Mutational analysis of a minibinder against a Campylobacter FeoA family protein

A phenylalanine on a helix, flanked by an arginine and the open edge of a β-sheet, marked the site addressed on the Campylobacter FeoA family protein. All structures were predicted, and every judgment of binding was computed from them rather than measured.

The target had the sequence: MSINTLEDGQSAKIIGFSADEQLFSRFFSFGISSGKVIKKLSDTLCHDTVAIELGRSCVILRESEANSIIIEPL

The 87-residue minibinder began as: QNKIVGGKQIQDVKLTGKTQTFTLKDKDGNPVNITFTPKSDDEYIVTAEFEGDPDRKANFTIKPKVGIELILILDQDTLIIRITELN

Predicted complex (target, then binder):
Amino acid sequence: MSINTLEDGQSAKIIGFSADEQLFSRFFSFGISSGKVIKKLSDTLCHDTVAIELGRSCVILRESEANSIIIEPL
Amino acid sequence: QNKIVGGKQIQDVKLTGKTQTFTLKDKDGNPVNITFTPKSDDEYIVTAEFEGDPDRKANFTIKPKVGIELILILDQDTLIIRITELN
């Protein structure tokens, strides 16, 4: 499943990517990689975006890019 | 006071406890407006509005600390707000 399917406030572990090489490289440069734990911050007012907490950072992704991040809910 | 570092746009901000809006630019020069709205003593609502894509909106709550970054990874853009001071 992808991070777009998480409920508000739900945490998950990143287990893989379906992103192309360029997008994956950008994710990796910001610490978005397999084994990392994220928490969904977005609420119902978001549109075409997903916001997540990763460590000390908040990351805002376009929804289509977020679909390429494969997760396992905690 | 935007900086461009390696194709990334970084803006250092001070949060004063009042509603504040900061503007970044996407790769096409369209404004991306980031608003911090006080919610409680230690929380802000963050809203992102994209003039290049008016149907797109981000909305979430944070408990900011000095050194926290908001990182917008949008297509080929990387836009970063770093919180350098809190009221």

In the starting model, the binder's seventh strand paired with target Cys58 and Ile60, placing binder Ile73 against that phenylalanine, Phe30. Binder Phe60 covered target Leu41, Ala51, Cys58 and Ile60, while loops approached target His47, Asp48, Arg26 and Arg62. This design was the first lead, and all mutations were made in the binder.

For the mutant carrying Lys57→Ile, predicted association with the target was on par with the current lead, which was kept. Both loop residues hydrogen-bonded to target His47 and Thr49 through the backbone, which probably explained the tolerance.

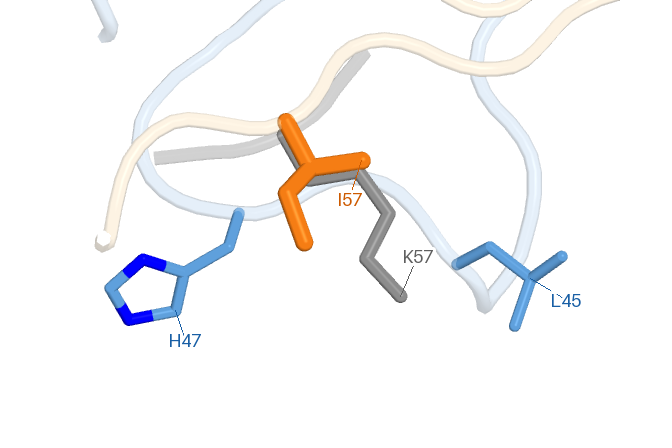
Lys57→Ile is shown with the old side chain in gray, the new in orange, and target Leu45 and His47 in blue. In every panel, a dashed line is a polar contact in that particular model; some don't hold up in repeat predictions, and the text doesn't count them.

Modeling suggested that, upon Ile68→Val, the binder retained its affinity, and the lead stood. Shortening this seventh-strand side chain all but removed its contact with target Arg56, so that packing seemed to contribute little.

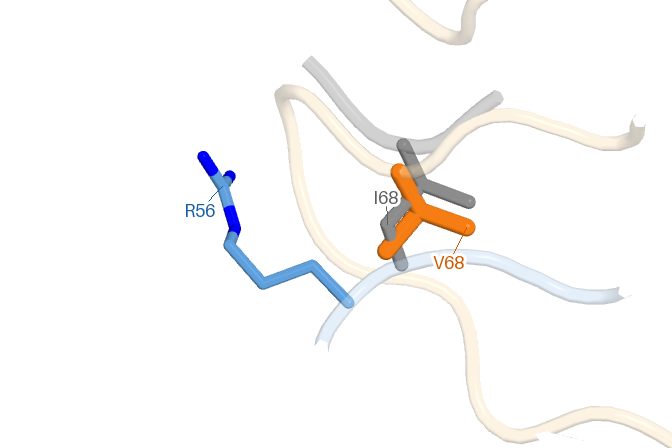
Ile68→Val is shown beside target Arg56.

The model indicated that Leu79→Gly strengthened the interface, and this mutant became the current lead. The leucine, in the eighth strand, had made no lasting target contact, and glycine only grazed target Ile60, but the whole binder shifted. Binder Lys8 gained a hydrogen bond to target Ser29 and binder Asp75 a salt bridge to target Arg26, while binder Arg56 left target Asp48 and Thr49. The eighth strand now lay along the target's sheet edge, suggesting that removing the leucine had allowed a better docking arrangement.

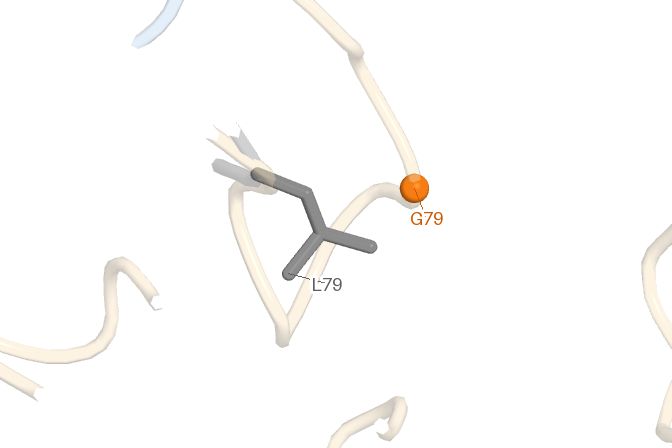
Leu79→Gly is shown with the old binder laid onto the new pose.

With Arg56→Asp, Thr78→Glu and Ile83→Asn, predicted association was strongly disfavored relative to the current lead. The original residues had, respectively, touched target Arg62, touched target Arg26 and paired with the backbone of target Cys58. The mutant could not be placed reliably on the target, so no single mutation could be blamed.

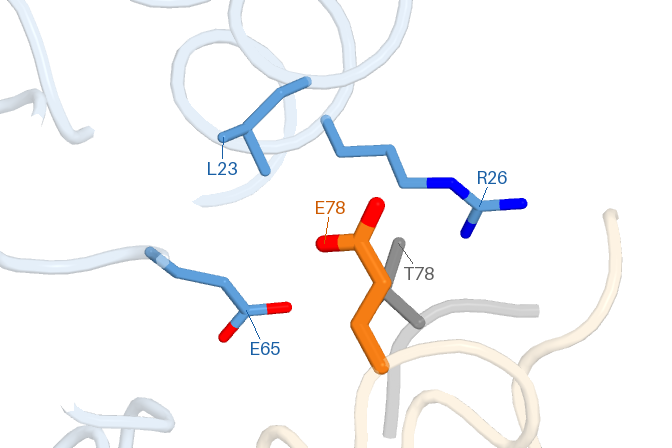
Thr78→Glu is shown with target Leu23, Arg26 and Glu65.

Modeling suggested that, upon Lys57→Glu, Asp77→Leu and Arg82→Gln, the binder gained affinity, and all three were carried forward. Glu57 kept the backbone bonds and added a hydrogen bond to target His47 and contact with target Leu45. Leu77, in a loop, exchanged a salt bridge with target Arg26 for packing against it. Gln82, in the eighth strand, still bonded to the backbone of target Phe30 but gave up target Val59 and a hydrogen bond to target Ser57. Their contributions could not be separated.

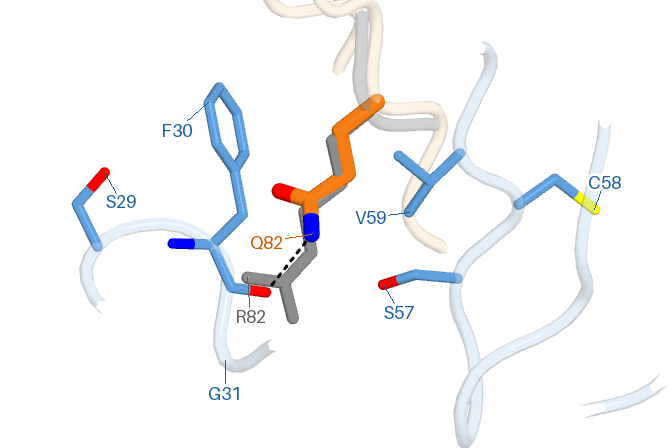
Arg82→Gln is shown with target Phe30, Ser57 and Val59.

According to the model, Gln9→Glu left the interface intact, and it was not adopted. Neither side chain at this second-strand position engaged the target consistently.

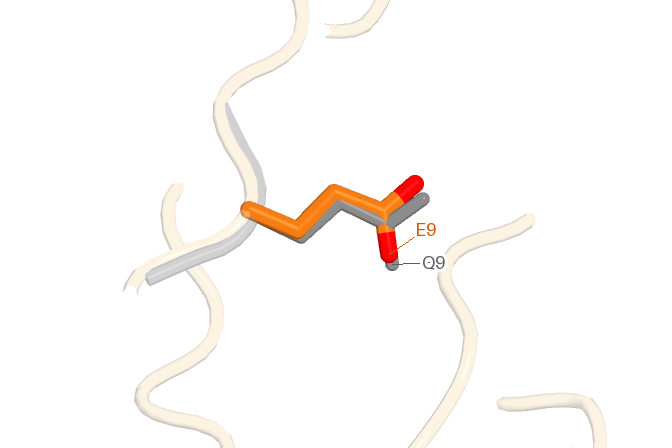
Gln9→Glu is shown with no target residue near enough to draw.

For the mutant carrying Val5→Ile, Gly6→Asp, Asp53→Glu and Ile68→Gln, predicted association was favored, making it the current lead. Asp6 added a salt bridge to the existing backbone bond with target Arg26. Glu53 preserved a salt bridge with target Arg62 while escaping the like charge of target Asp48. Positions 5 and 68 had no persistent contacts, so better charge matching in the two loops was a plausible, though unisolated, cause.

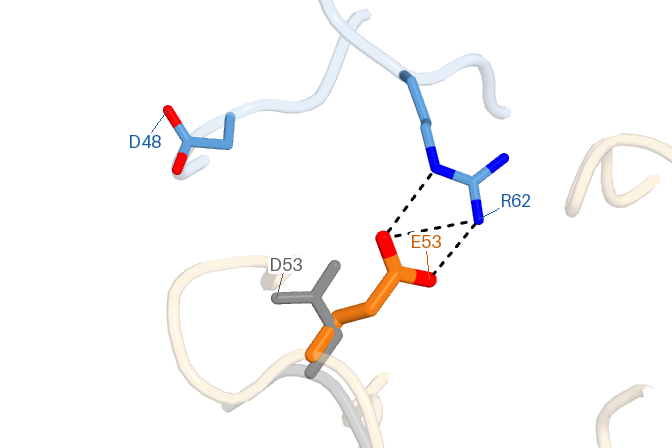
Asp53→Glu is shown with target Asp48 and Arg62.

Upon Ala48→Met, the binder was predicted to retain its affinity, and the lead was unchanged. Methionine reached from the fifth strand onto target Ile60, which alanine had only brushed, but binder Ala58 lost its own contact there, perhaps canceling any benefit.

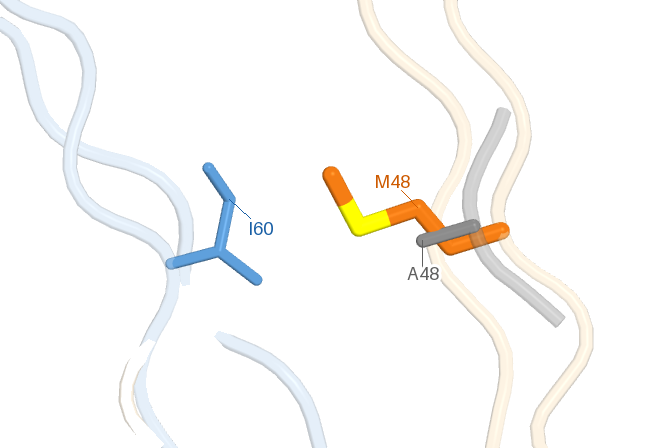
Ala48→Met is shown beside target Ile60.

The model indicated that Asp6→Gly, Gln11→Lys, Asn59→Val and Leu77→Asp together greatly weakened the interface. Gly6 lost both the salt bridge and the backbone bond to target Arg26, and a restored bridge from binder Asp77 evidently did not compensate. Lys11 stayed clear of the target, and Val59 rested on target Leu45 as asparagine had. The changes around Arg26 were thus the likeliest cause.

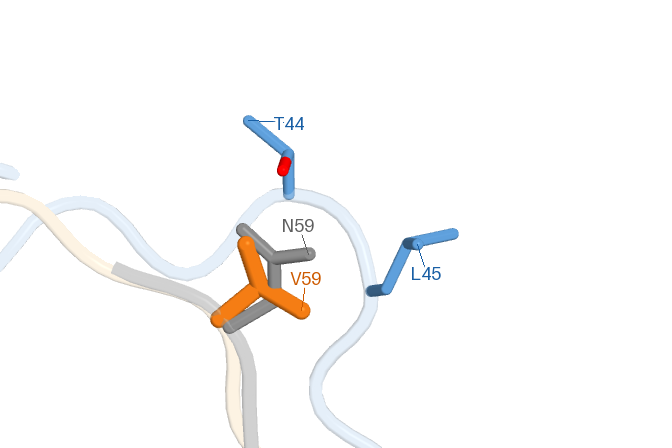
Asn59→Val is shown with target Thr44 and Leu45.

With Asn59→Met, computed association matched that of the current lead, which was retained. This sixth-strand residue still lay against target Leu45 and added a backbone hydrogen bond to it, without evident advantage.

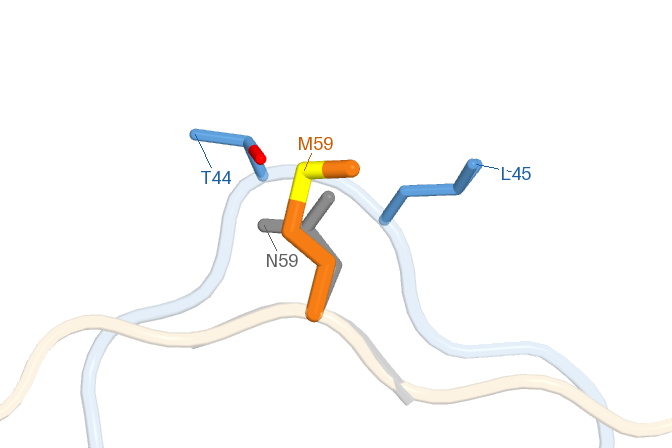
Asn59→Met is shown with target Thr44 and Leu45.

Modeling suggested that, upon Asn59→Phe, Ile80→Asp, Ile81→Val and Ile83→Trp, the binder lost much of its affinity. Phe59 kept the contact with target Leu45, and Val81 and Trp83 preserved the strand pairing. Ile80, however, had extended from the eighth strand into the hydrophobic patch of target Phe27, Phe30 and Leu61. Aspartate abandoned most of that patch, bridging target Arg26 and Arg62 near the like-charged Glu65, while binder Asp6 lost its hold on Arg26. The new salt bridges probably could not repay the lost nonpolar burial.

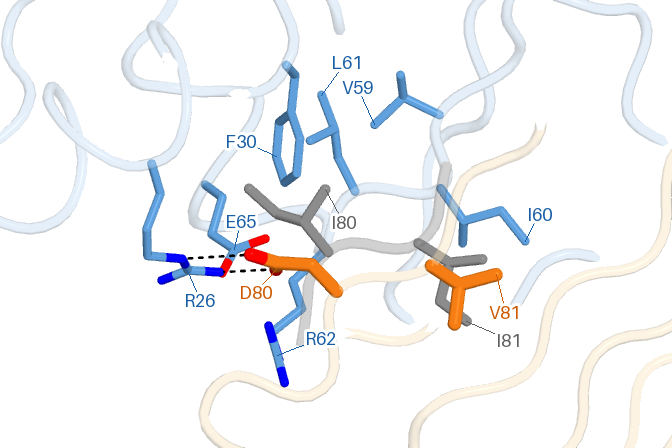
Ile80→Asp and Ile81→Val are shown with target Arg26, Phe30, Ile60, Arg62 and Glu65.

In the model, Arg56→Glu weakened the interface. The binder's loop arginine had lain across target Asp48, Thr49 and Arg62, whereas glutamate scarcely reached them. That packing apparently mattered more than relieving the repulsion from Arg62.

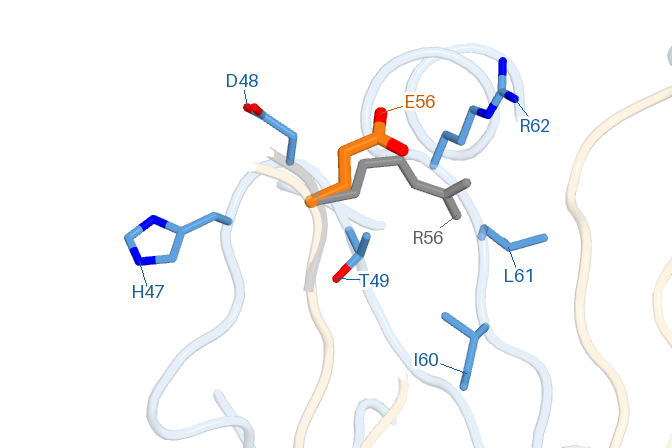
Arg56→Glu is shown with target His47, Asp48, Thr49 and Arg62.

For the mutant carrying Lys8→Thr, Arg56→Pro and Phe60→Tyr, predicted association was heavily disfavored. Thr8, in the second strand, lost the lysine's hydrogen bonds to target Ser29 and its contact with target Phe30. Pro56 disengaged, and neighboring Glu57 released target His47. Tyr60, in the sixth strand, kept target Ala51 and Ile60 but not Leu41 or Cys58. Any of these losses could have contributed.

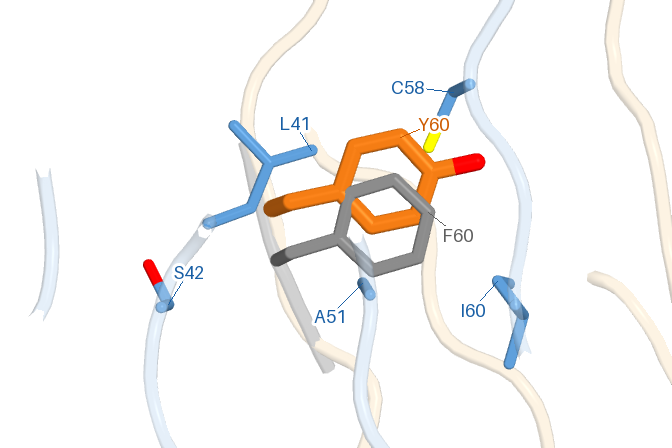
Phe60→Tyr is shown with target Leu41, Ala51, Cys58 and Ile60.

Upon Asp75→Tyr, the binder's modeled affinity fell sharply. Tyrosine at this seventh-strand position still touched target Phe30 but could not form the salt bridge to target Arg26, and binder Asp6 lost its bonds to that arginine too. This single mutation gave the clearest indication that acidic partners for Arg26 mattered.

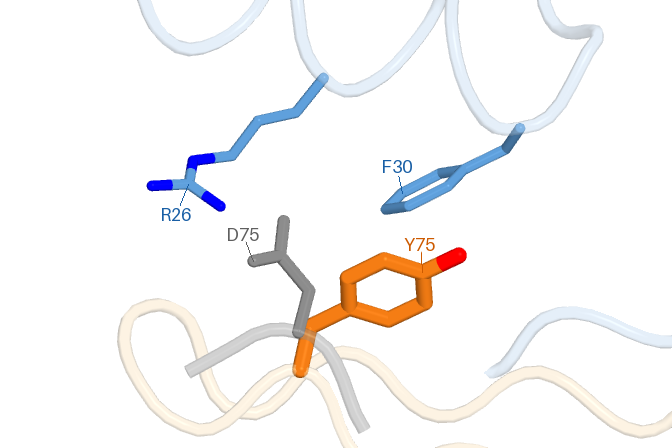
Asp75→Tyr is shown with target Arg26 and Phe30.

The model indicated that Glu57→Gln left the interface intact, and the lead stood. Contacts with target His47 and Thr49 were unchanged, again suggesting that this position worked mainly through its backbone.

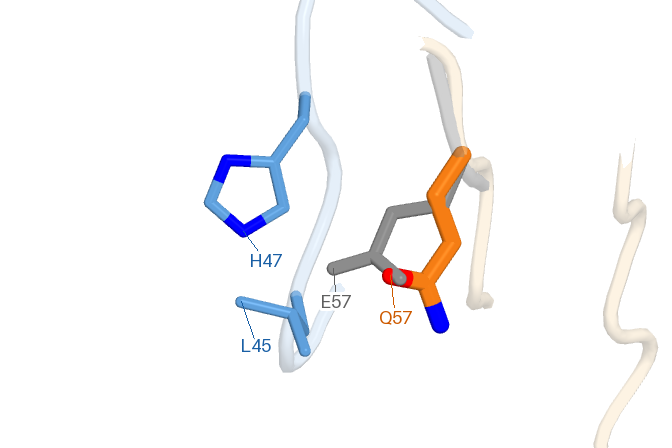
Glu57→Gln is shown with target Leu45 and His47.

With Ala58→Asp, predicted association was far less favorable than for the current lead. The sixth-strand alanine had rested on target Ile60. Aspartate instead hydrogen-bonded to target Thr49 and sat close to target Asp43, where repulsion and the cost of desolvating a carboxylate probably outweighed the new bond.

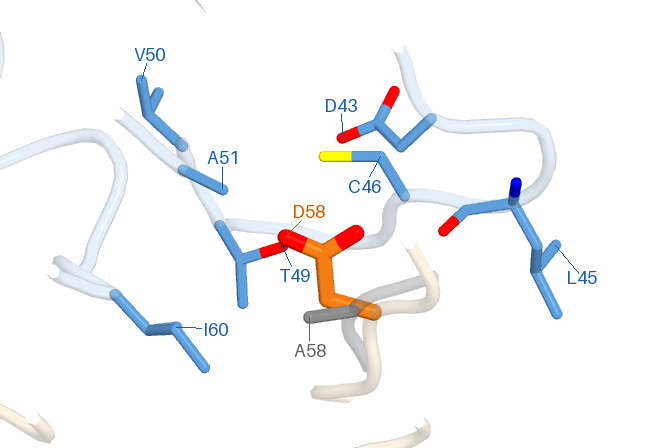
Ala58→Asp is shown with target Asp43, Thr49 and Ile60.

Modeling suggested that, upon Glu53→Arg, Asn59→Ser, Phe60→Tyr and Ile62→Tyr, the binder suffered a large loss of affinity. Arg53 faced target Arg62 with a like charge in place of a salt bridge, Tyr60 again lost target Leu41 and Cys58, and binder Arg56 left target Asp48 and Thr49. New backbone bonds from Ser59 to target Thr44 and Leu45, and packing of Tyr62 against target Cys58, were apparently insufficient compensation.

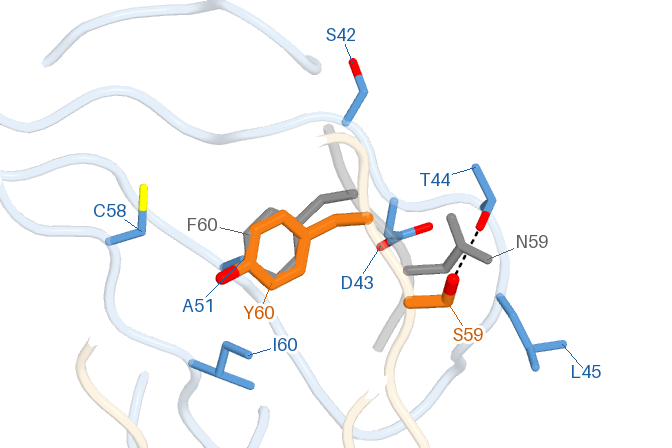
Phe60→Tyr and Asn59→Ser are shown with target Asp43, Thr44, Leu45, Ala51 and Ile60.

According to the model, Arg56→His, Asn59→Trp, Thr78→Met and Ile80→Trp severely weakened the interface. His56 kept only target Arg62, and binder Glu57 lost its backbone bonds. Trp59 stayed on target Leu45, while Met78 traded target Leu23 for Glu65. Trp80 touched more of the target than isoleucine had, but its bulk may have disturbed the fit elsewhere.

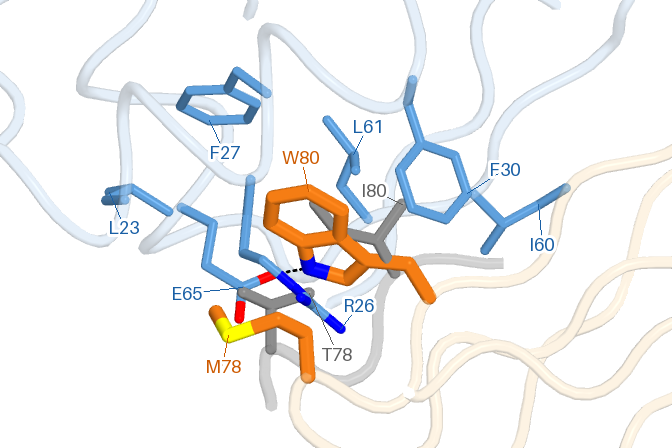
Ile80→Trp and Thr78→Met are shown with target Leu23, Arg26, Phe27, Phe30 and Glu65.

For the mutant carrying Lys8→Ala, Glu53→Gly, Ala58→Leu and Ile83→Val, predicted association was strongly disfavored. Ala8 lost target Ser29 and Phe30, Gly53 lost the salt bridge to target Arg62, and binder Asp6 lost its bridge to target Arg26. Leu58 touched target Thr49 and Ile60, possibly displacing binder Arg56 from Thr49, whereas Val83 preserved the strand pairing. The cause could not be narrowed to one mutation.

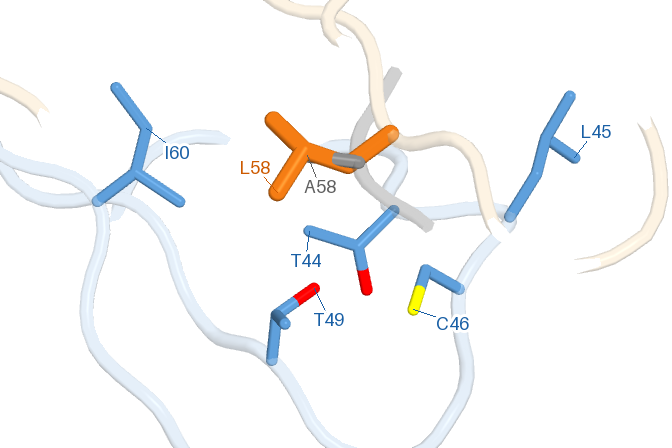
Ala58→Leu is shown with target Leu45, Thr49 and Ile60.

The best design overall carried Val5→Ile, Gly6→Asp, Asp53→Glu, Lys57→Glu, Ile68→Gln, Asp77→Leu, Leu79→Gly and Arg82→Gln. It was predicted to bind far better than the starting design, with a confidently modeled interface.

Its sequence was: QNKIIDGKQIQDVKLTGKTQTFTLKDKDGNPVNITFTPKSDDEYIVTAEFEGEPDREANFTIKPKVGQELILILDQLTGIIQITELN

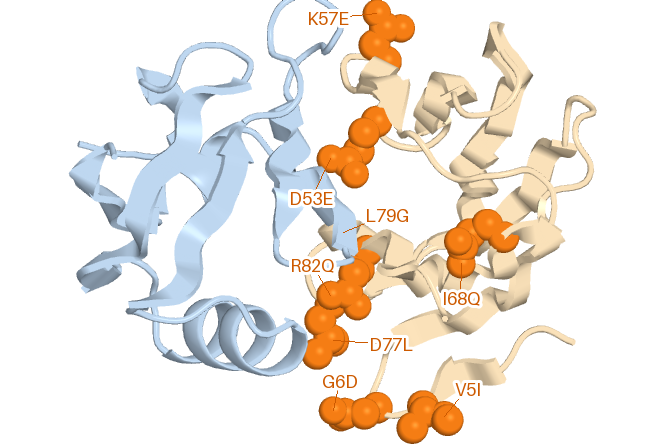
The final complex is shown with the target in pale blue, the binder in pale orange and side chains differing from the start as orange spheres.

Taken together, the predictions favored a binder with glycine at position 79 and backbone pairing from positions 81, 83 and 85 to target Ile60, Cys58 and Arg56. The preferred nonpolar contacts were binder Ile80 on target Phe27, Phe30 and Leu61, binder Phe60 on the patch around target Ala51, and the small binder Ala58 on target Ile60. Around this core, the models favored acids at binder positions 6 and 75 for target Arg26 and at 53 for target Arg62, lysine at 8 for target Ser29 and Phe30, and arginine at 56 across target Asp48 and Thr49.

Binder positions 9, 48, 57, 59 and 68 tolerated the single substitutions tried. The predictions argued directly against acids at 56 or 58 and tyrosine at 75. On the weaker evidence of combined mutants, they also argued against tyrosine at 60, aspartate or tryptophan at 80, and removal of the binder's Asp6, Lys8 or Glu53.